# Designing an antibody against a putative phosphoglycerate mutase from Bacteroidales

Target: MMELILSRHGETLENQQHILQGQLPGTLSPLGIAQAERLAEMLQEETIDNIVSSDLARSYNTAVAVARKHGLTPHPTPLLREMDWGIYTGKRLDDVDWTNLPPSVESLDALFQRAIDFIAYLKKNFSGQRVVAIGHGAFNRAIIAYLNGKKAIDMIDLPIMENTSCLRFTLVDDNQTV

Starting antibody Fv, numbered sequentially along each chain: VH: EVQLQESGPSLVKPSQTLSLTCSVTGDSITNNYWSWIRKFPGNKLEYMGYISYSGGTYYHPSLKSRISITRDTSKNQYYLQLNSVTTEDTATYYCASWAGSVWGAGTTVTVSS VL: DIVLTQSPATLSVTPGDSVSLSCRASQSVNTRLHWYQQKSHESPRLLIKYAKLLQSGIPSRFSGSGSGTDFTLSINSVETEDFGMYFCQQRYNNQFTFGGGTKLEIK

Folding the sequences together gives this model.
């Protein structure tokens, strides 16, 4: 078994404008930096064995703030990247048409499969550990949907996590029947 | 399957505080956003607010000065508190998932002296 | 605020008729328009999400169309169980409003 604390990177300048960043690196806003520091303070009293982030700067830099309090170095992975928004990059989330995603946009099925792959990555590498993962708005919905036994399309019924908010899951090892 | 059930008083006097509980079964309250919505006499629906994954809240601007939504994750419940009620707060109150896919049965609250 | 105007206010039909209910938004909500049914003494029930997506468990005689400001809920061959109130709701740009409703009643 392992314990997952799923969080979302601190606010970016694009978040202030409600603009989709996709797989661009992103820069934390002054509020985003403060959010990352508050997340670090909130988790300071917990035993954290490892910290995982996406390899996008907004995620990694948030993870660094938490990692300092625990004497850790974040493990970046492209598996935790935000949804590739393709031609929607730079547009607003509320202007996305979920009934007809353009081919350049990562499909909901592909995003959901990446969430499955990410959870498998965690179970393989961090069994028996308490791990913080700093992810992204749309991708975290795919993780939440998967861990709650929902279908890929059901992720659009979930709101985007607030920046630096936390959800907690217990993940069962693949070699154990439950 | 996810189920929601409202509970609380059916009668509240003007100027008092209305307090309602939503009990959630079949899912952890921390795995979604959860809403309060009310229906007035005359079939008008009003979205009141929600509580998020982290316990953060959103409130309708017209209610912001007197509404509070809280939760108790150990009981898998979330709560509505509406201060300084008037007869205009007489309504059926519903808890629901944020996307509206699951609703409670509703509880009718009358505000009257 | 985004205002949703539903028309007609009341629609009287015979079972077997096909009907369309209108919801018009005061400004574009893209596809962030959802449809609910509420029968007497019941809670609202989500029928259509994101203008066109049928909610799981809802009969295929229900369908939705539109984007922007003009939206339609269609019921192909109304059944006796379909009578009641129908509401549209928008959730665009962190605003949450409902239309005034359409009453579908037996003729």
């Amino acid at each position: 078994m392992m314990e997952l604390i799923l969080s979302r990177h601190g606010e970016t300048l694009e978040n202030q404008q409600h603009i989709l960043q996709g797989q661009l690196p992103g820069t934390l806003s002054p509020l985003g930096i403060a959010q990352a520091e508050r997340l670090a303070e909130m988790l300071q009293e917990e035993t954290i064995d490892n910290i995982v982030s996406s390899d996008l700067a907004r995620s990694y830099n948030t993870a660094v703030a938490v990692a300092r309090k625990h004497g850790l170095t974040p493990h970046p992975t492209p598996l935790l990247r935000e949804m590739d928004w393709g031609i929607y990059t730079g547009k607003r989330l509320d202007d996305v048409d979920w009934t007809n995603l353009p081919p350049s946009v990562e499909s909901l099925d592909a995003l959901f499969q990446r969430a499955i792959d990410f959870i498998a990555y965690l179970k393989k590498n961090f069994s028996g550990q308490r791990v913080v993962a700093i992810g992204h708005g749309a991708f975290n919905r795919a993780i939440i949907a998967y861990l709650n036994g929902k279908k890929a399309i059901d992720m659009i019924d979930l709101p985007i996590m607030e920046n630096t908010s936390c959800l907690r899951f217990t993940l069962v090892d693949d070699n154990q029947t439950v | 399957e996810v189920q929601l059930q409202e509970s609380g008083p059916s009668l509240v006097k003007p100027s008092q505080t209305l307090s309602l509980t939503c009990s959630v079964t079949g899912d952890s309250i921390t795995n979604n956003y959860w809403s309060w919505i009310r229906k007035f006499p005359g079939n008008k629906l009003e979205y009141m607010g929600y509580i998020s994954y982290s316990g953060g809240t959103y409130y309708h601007p017209s209610l912001k000065s007197r509404i509070s939504i809280t939760r108790d994750t150990s009981k898998n419940q979330y709560y509505l508190q509406l201060n300084s009620v008037t007869t205009e707060d007489t309504a059926t109150y519903y808890c629901a998932s944020w996307a509206g896919s699951v609703w409670g049965a509703g509880t009718t609250v009358t505000v009257s002296s | 605020d985004i205002v949703l105007t539903q028309s007609p206010a009341t629609l009287s039909v015979t079972p077997g008729d096909s009907v369309s209910l209108s919801c018009r938004a005061s400004q574009s909500v893209n596809t962030r328009l959802h449809w609910y049914q509420q029968k007497s003494h019941e809670s609202p029930r989500l029928l259509i999400k994101y203008a066109k997506l049928l909610q799981s468990g809802i009969p295929s005689r229900f369908s939705g169309s539109g984007s922007g400001t003009d939206f339609t809920l269609s019921i192909n061959s109304v059944e006796t169980e379909d009578f009641g109130m129908y509401f549209c709701q928008q959730r665009y740009n962190n605003q949450f409003t409902f239309g005034g409703g359409t009453k579908l009643e037996i003729k």

Every structure and binding effect described here is computed rather than measured.

## Candidate 1

Is the variant with heavy-chain D27F/A99S and light-chain F96Y predicted to hold onto the target as well as the starting design? Yes, and the prediction is even better.

In CDR-H1, D27 only grazes target N148, whereas F27 packs against N148 and K150, plausibly because its ring offers more surface. S99 in CDR-H3 keeps alanine's contact with target D157, and light-chain 96 makes no steady contact either way. Two light-chain contacts with target D95 disappear. F27 is the likeliest contributor, though it is not tested alone. All three changes enter the baseline, the best design so far.

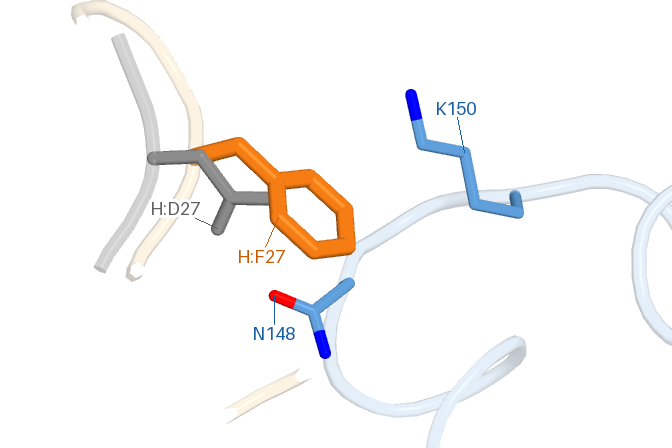
Heavy-chain D27F beside target N148 and K150, with the old side chain gray, the new one orange and the target's residues blue. Dashes in these pictures mark polar contacts in a single prediction; the text counts only contacts that most of the models share.

## Candidate 2

Is heavy-chain F27I/N32R predicted to bind more weakly than the baseline, or more strongly? Much more weakly, most likely.

No reliable pose emerges, so explanations are tentative. Isoleucine lacks the flat ring that lies against target N148 and K150. N32, also in CDR-H1, skims target D157, L158 and P159, where arginine may not fit. The baseline stays.

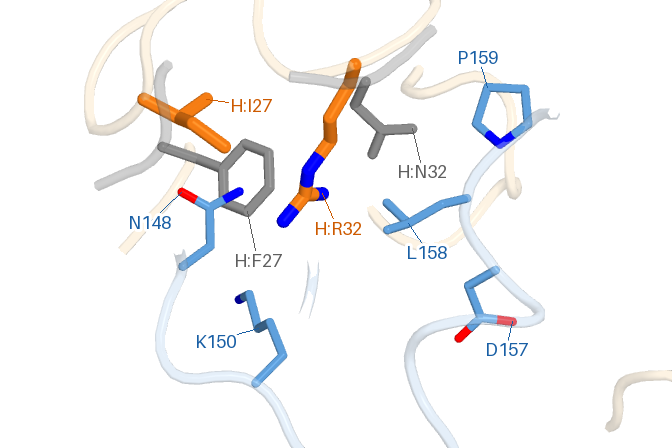
Heavy-chain F27I/N32R with target N148, K150, D157, L158 and P159.

## Candidate 3

What does heavy-chain Y33K with light-chain T31L/L53S do to the computed strength of the complex? It is predicted to weaken it greatly.

The antibody cannot be placed with confidence. Y33 in CDR-H1 packs on target P159 and hydrogen-bonds to the I160 backbone, and rings often suit proline better than lysine does. Light-chain T31 is marginal to the interface, but L53S shortens a CDR-L2 side chain resting on target T99. None is kept.

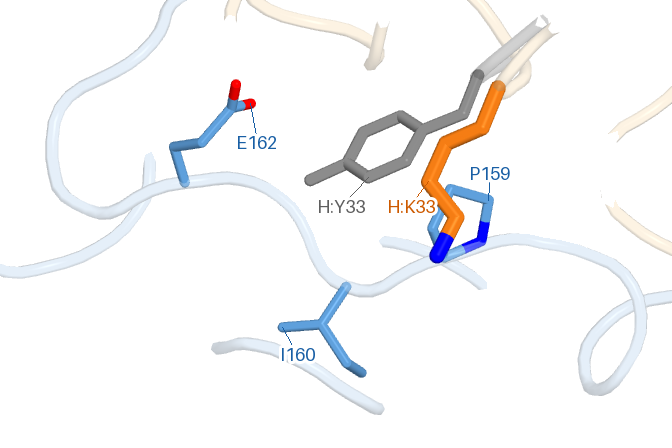
Heavy-chain Y33K, laid onto the earlier design's pose, with target P159, I160 and E162.

## Candidate 4

Is heavy-chain T30S with light-chain N93L expected to bind more tightly than the baseline? Yes, more tightly in the model.

In CDR-L3, N93 hydrogen-bonds to target R92. Leucine gives up that bond but packs on target R92 and D94, keeping the backbone hydrogen bond to D94. Charged residues have carbon stems, and covering them may be what helps. Heavy-chain 30 still just brushes target L167, while light-chain K52 loses a hydrogen bond to target T99. Both changes join the baseline.

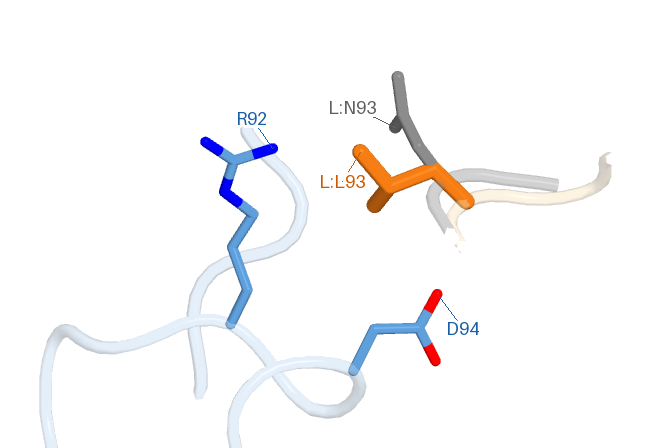
Light-chain N93L with target R92 and D94.

## Candidate 5

Is it true that heavy-chain S30G/S99R with light-chain L93F would leave modelled binding unaffected? No, predicted binding drops sharply.

There is no dependable pose. Arginine might seem a natural partner for target D157, but light-chain K49 already forms a salt bridge there. Phenylalanine may be too bulky against target R92 and D94, and glycine may loosen CDR-H1. All three are dropped.

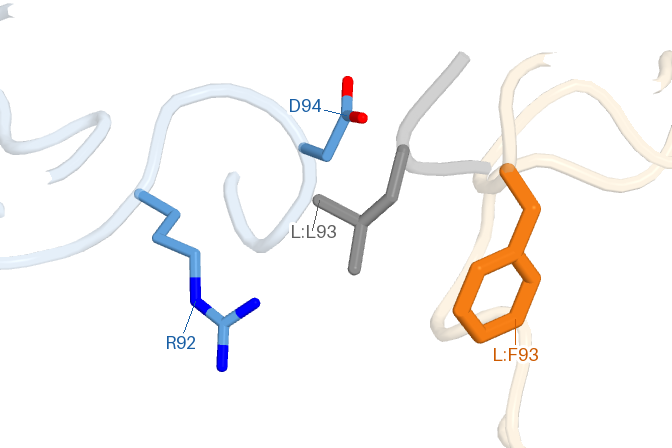
Light-chain L93F, laid onto the earlier design's pose, with target R92 and D94.

## Candidate 6

In the model, does heavy-chain S54D with light-chain N30Y/Y50F hold on as well as before? No, it is expected to hold far less well.

The pose becomes uncertain, and each change disturbs a hydrogen bond. S54D puts a negative charge on a CDR-H2 partner of target E162. N30Y replaces the amide bonded to target D95. Y50F keeps the ring that meets target W98 and I156 but removes the hydroxyl available to the I156 backbone. The baseline stands.

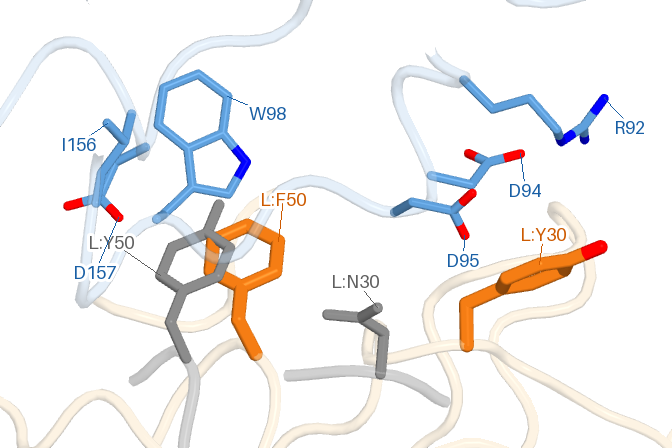
Light-chain N30Y/Y50F with target R92, D94, D95, W98, I156 and D157.

## Candidate 7

Would heavy-chain S99Y with light-chain L53I be expected to bind more weakly or more strongly? Far more weakly, the model suggests.

No trustworthy pose results. Tyrosine is much larger than the serine against target D157 and may crowd it. Isoleucine branches closer to the backbone than leucine, which could alter the fit on target T99. Neither is adopted.

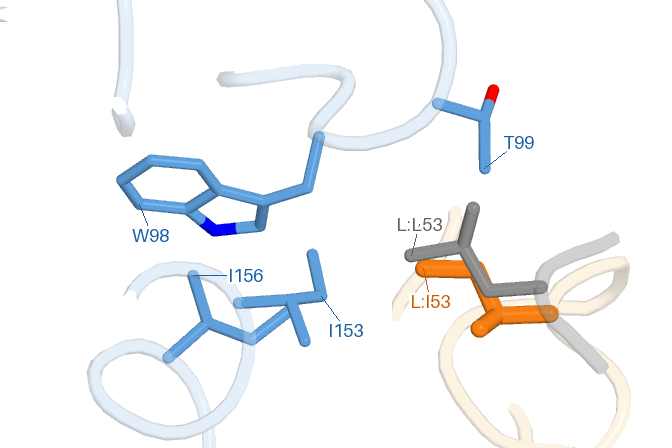
Light-chain L53I with target W98, T99, I153 and I156.

## Candidate 8

What does light-chain L53R/Y92L do to the complex? It weakens it severely in the prediction.

The model finds no convincing placement. L53R swaps a nonpolar contact with target T99 for a long, charged side chain. Y92 in CDR-L3 packs on target D94 and hydrogen-bonds to D95, a bond that leucine's side chain cannot make. The baseline is unchanged.

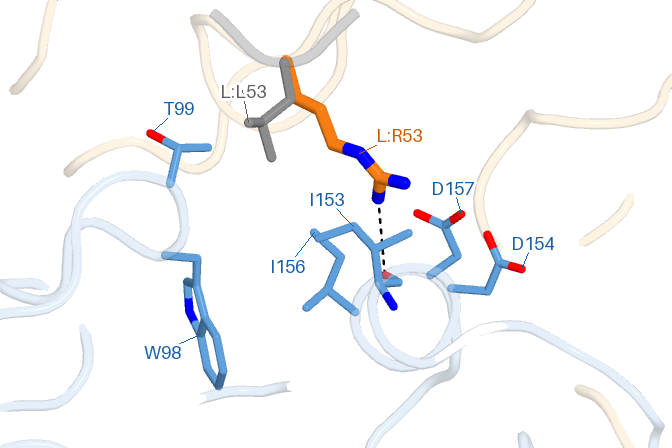
Light-chain L53R with target W98, T99, I153, D154, I156 and D157.

## Candidate 9

Is heavy-chain Y53N with light-chain L93V predicted to bind more tightly than the baseline? No, computed binding is much looser.

Y53 in CDR-H2 covers target I144, P159, I160, M161 and L167, and hydrogen-bonds to the P159 backbone. Asparagine cannot span that patch, while valine may fall short of target R92 and D94. With no reliable pose, either change could be responsible, and both are discarded.

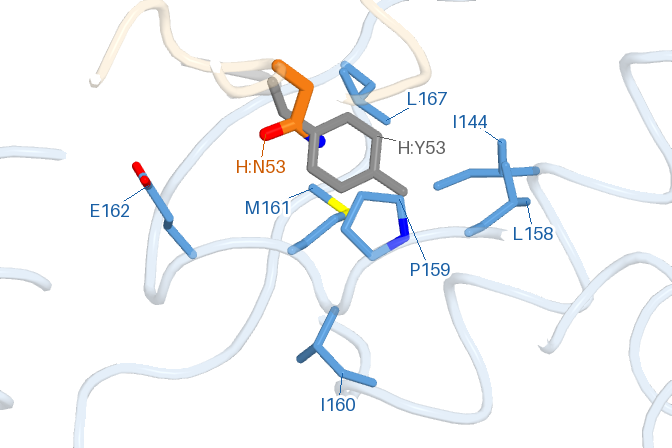
Heavy-chain Y53N with target I144, L158, P159, I160, M161, E162 and L167.

## Candidate 10

Would heavy-chain F27Q/S99R leave computed binding unaffected? No, it is predicted to fall steeply.

Q27 makes no steady contact, so the packing on target N148 and K150 goes. R99 still touches target D157 but sits near target R141, where like charges probably repel. Heavy-chain N31 and N32 also lose contacts. The baseline remains.

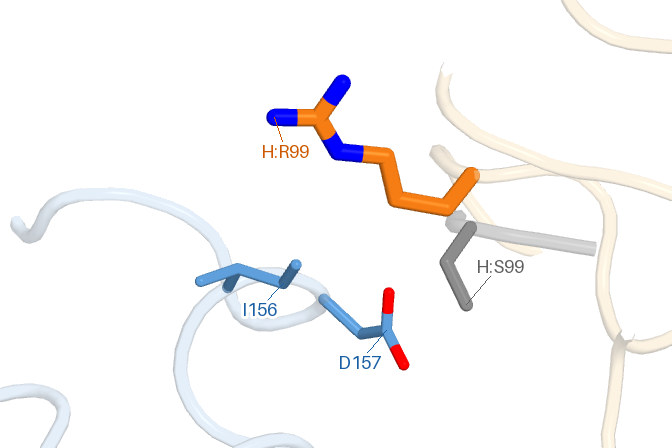
Heavy-chain S99R with target I156 and D157.

## Candidate 11

Is heavy-chain Y33N with light-chain Y92W expected to hold on as well as before? No, its modelled grip is far weaker.

N33 still meets target P159 but loses the bond to the I160 backbone. W92 only brushes target D94 and no longer bonds to D95. In CDR-H2, S52 releases target E162, while Y53 trades contacts at target I144 and P159 for ones at E162 and S165. The gains apparently do not compensate, and neither change is kept.

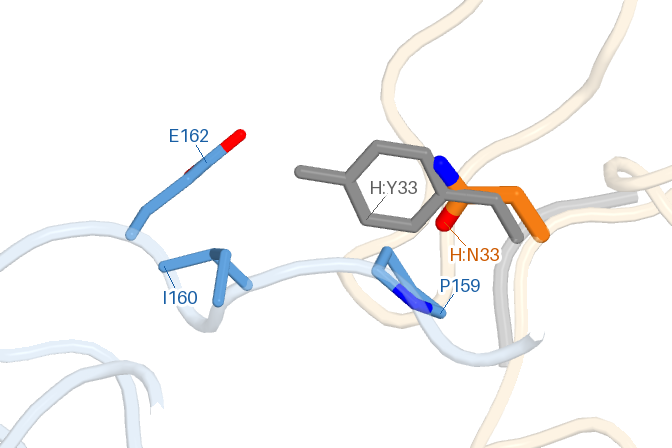
Heavy-chain Y33N with target P159, I160 and E162.

## Candidate 12

Is heavy-chain S52G with light-chain N30D expected to bind more weakly or more strongly? Much more weakly, by prediction.

No pose is well supported. Glycine removes a hydroxyl bonded to target E162. N30D turns a hydrogen-bond donor in CDR-L1 into a negative charge facing target D95, which is likely to repel. Both are set aside.

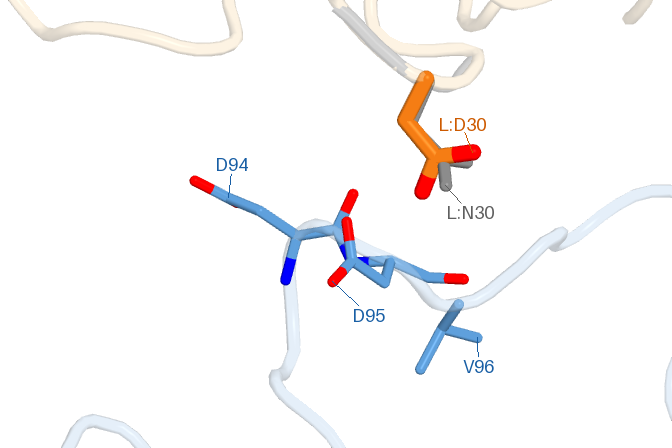
Light-chain N30D, laid onto the earlier design's pose, with target D94, D95 and V96.

## Candidate 13

What does heavy-chain F27R/Y33F with light-chain T31S do to the complex? The model has it weakening greatly.

The placement is again uncertain. R27 would bring positive charge toward target K150, and F33 has no hydroxyl to offer the target's I160 backbone. T31S trims a residue that hardly reaches target V96 and D97. The baseline holds.

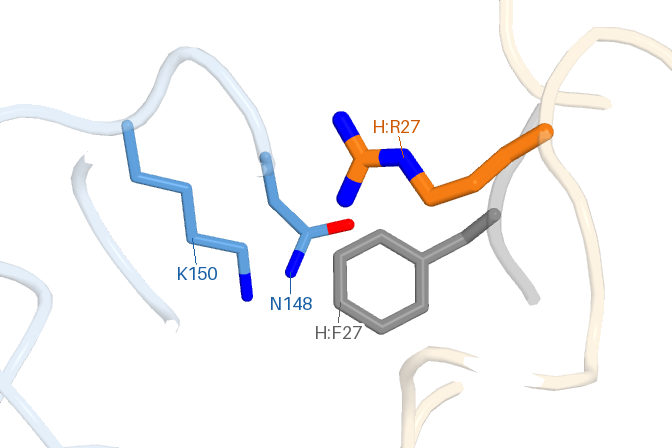
Heavy-chain F27R with target N148 and K150.

## Candidate 14

Is heavy-chain Y53D with light-chain Q55N predicted to bind more tightly than the baseline? Yes, its modelled binding is tighter.

D53 gives up most of tyrosine's packing and its bond to target P159. It keeps target M161 and hydrogen-bonds to S165 and the E162 backbone, despite the nearby negative charge of E162. Heavy-chain S52 and S54 now pack on E162, and heavy-chain W98 takes over from N32 on target L158. N55 in CDR-L2 loses a faint contact with target D157.

The new polar network may outweigh the lost packing. The similarly sized asparagine fares badly in candidate 9, but alongside a different change, so the two cannot be compared directly. Y53D and Q55N both enter the baseline.

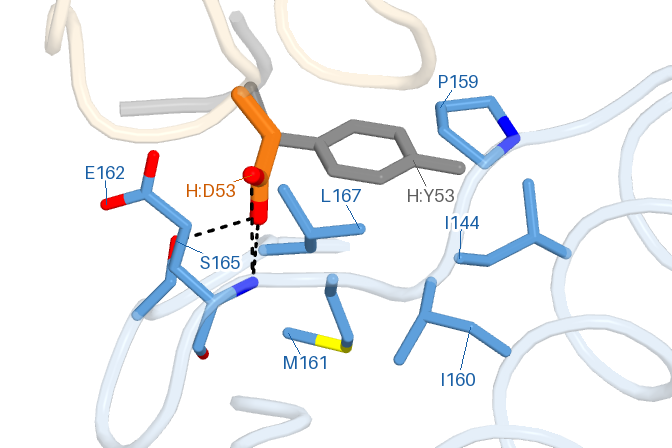
Heavy-chain Y53D with target I144, P159, I160, M161, E162, S165 and L167.

## Candidate 15

Is it true that heavy-chain N32S/Y33L would leave predicted binding unaffected? No, a large drop is expected.

Position 32 stays in faint contact with target L158 and P159. L33 packs on P159, but its side chain cannot bond to the I160 backbone. Heavy-chain S52 and D53 each lose a contact with target E162, and N31 leaves target I144, suggesting that Y33 helps seat its neighbors. The baseline stays.

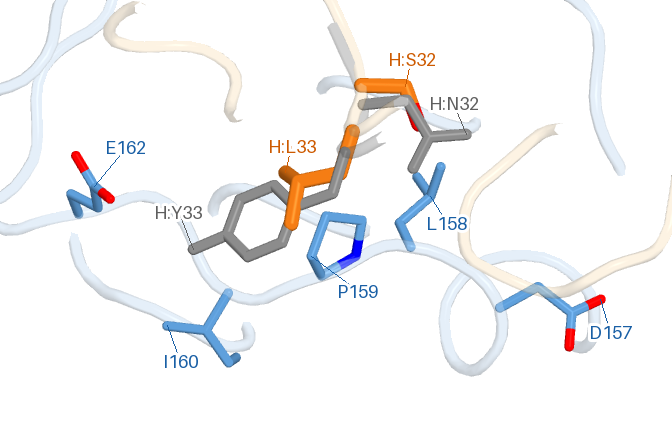
Heavy-chain N32S/Y33L with target D157, L158, P159, I160 and E162.

## Candidate 16

Is heavy-chain S30G/Y33K/S54G expected to hold on as well as before? No, far less well in the prediction.

K33 keeps both the packing on target P159 and the bond to I160, so those contacts do not explain the drop. G54 loses its hydrogen bond to target E162, although heavy-chain G56 gains one. G30 still grazes target L167, and N31 shifts toward it from target I144 and F169, while F27 leaves target K150. Two added glycines may make the loops too flexible. None is kept.

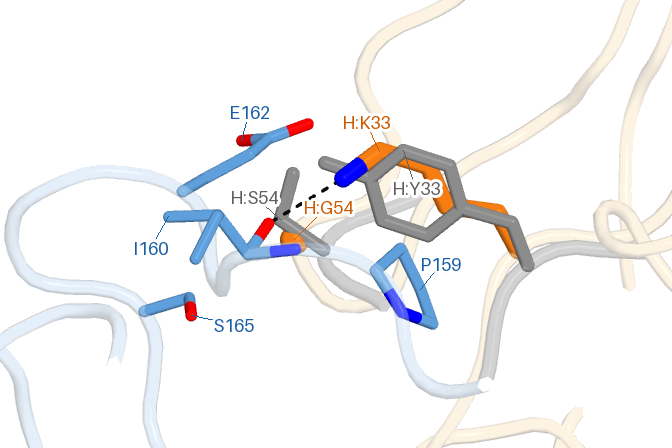
Heavy-chain Y33K/S54G with target P159, I160, E162 and S165.

## The final design

Candidate 14 is the best overall, carrying heavy-chain D27F/T30S/Y53D/A99S and light-chain Q55N/N93L/F96Y. It is predicted to bind far better than the starting design, with a confidently modelled interface.

Final sequences: VH: EVQLQESGPSLVKPSQTLSLTCSVTGFSISNNYWSWIRKFPGNKLEYMGYISDSGGTYYHPSLKSRISITRDTSKNQYYLQLNSVTTEDTATYYCASWSGSVWGAGTTVTVSS VL: DIVLTQSPATLSVTPGDSVSLSCRASQSVNTRLHWYQQKSHESPRLLIKYAKLLNSGIPSRFSGSGSGTDFTLSINSVETEDFGMYFCQQRYLNQYTFGGGTKLEIK

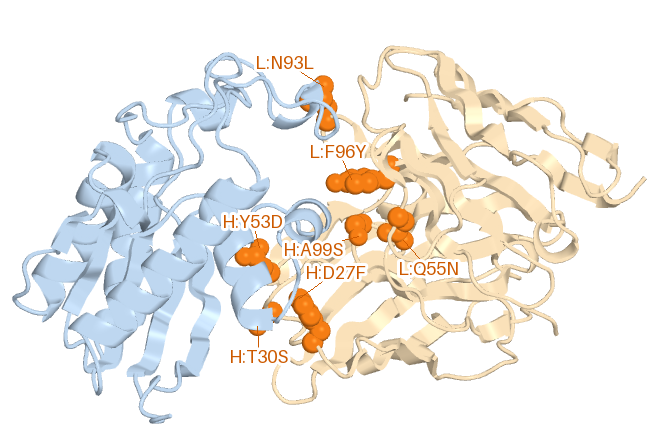
The whole final complex, with the target pale blue, the antibody pale orange and side chains that differ from the start as orange spheres.

## What this target wants

Because changes always come in groups, these preferences are inferences. In the heavy chain, the predictions favor phenylalanine at 27 against target N148 and K150, and tyrosine at 33 against target P159 and I160. They favor S52, D53 and S54 as a compact hydrogen-bonding group around target E162 and S165, and a small residue at 99 beside target D157. N31 and W98 supply further packing.

In the light chain, they favor leucine at 93 on target R92 and D94, leucine at 53 on target T99, and the hydrogen-bond donors N30 and Y92 at target D95. Tyrosine suits position 50, against target W98 and I156. R32 and K49, never varied, form salt bridges with target D94 and D157.

The predictions discourage replacing heavy-chain Y33, adding bulk at heavy-chain 99, or removing the hydroxyls at heavy-chain 52 and 54. They also disfavor an acid at light-chain 30 or heavy-chain 54, and arginine near target K150 or R141. Like charges are tolerated at heavy-chain D53, which makes hydrogen bonds of its own.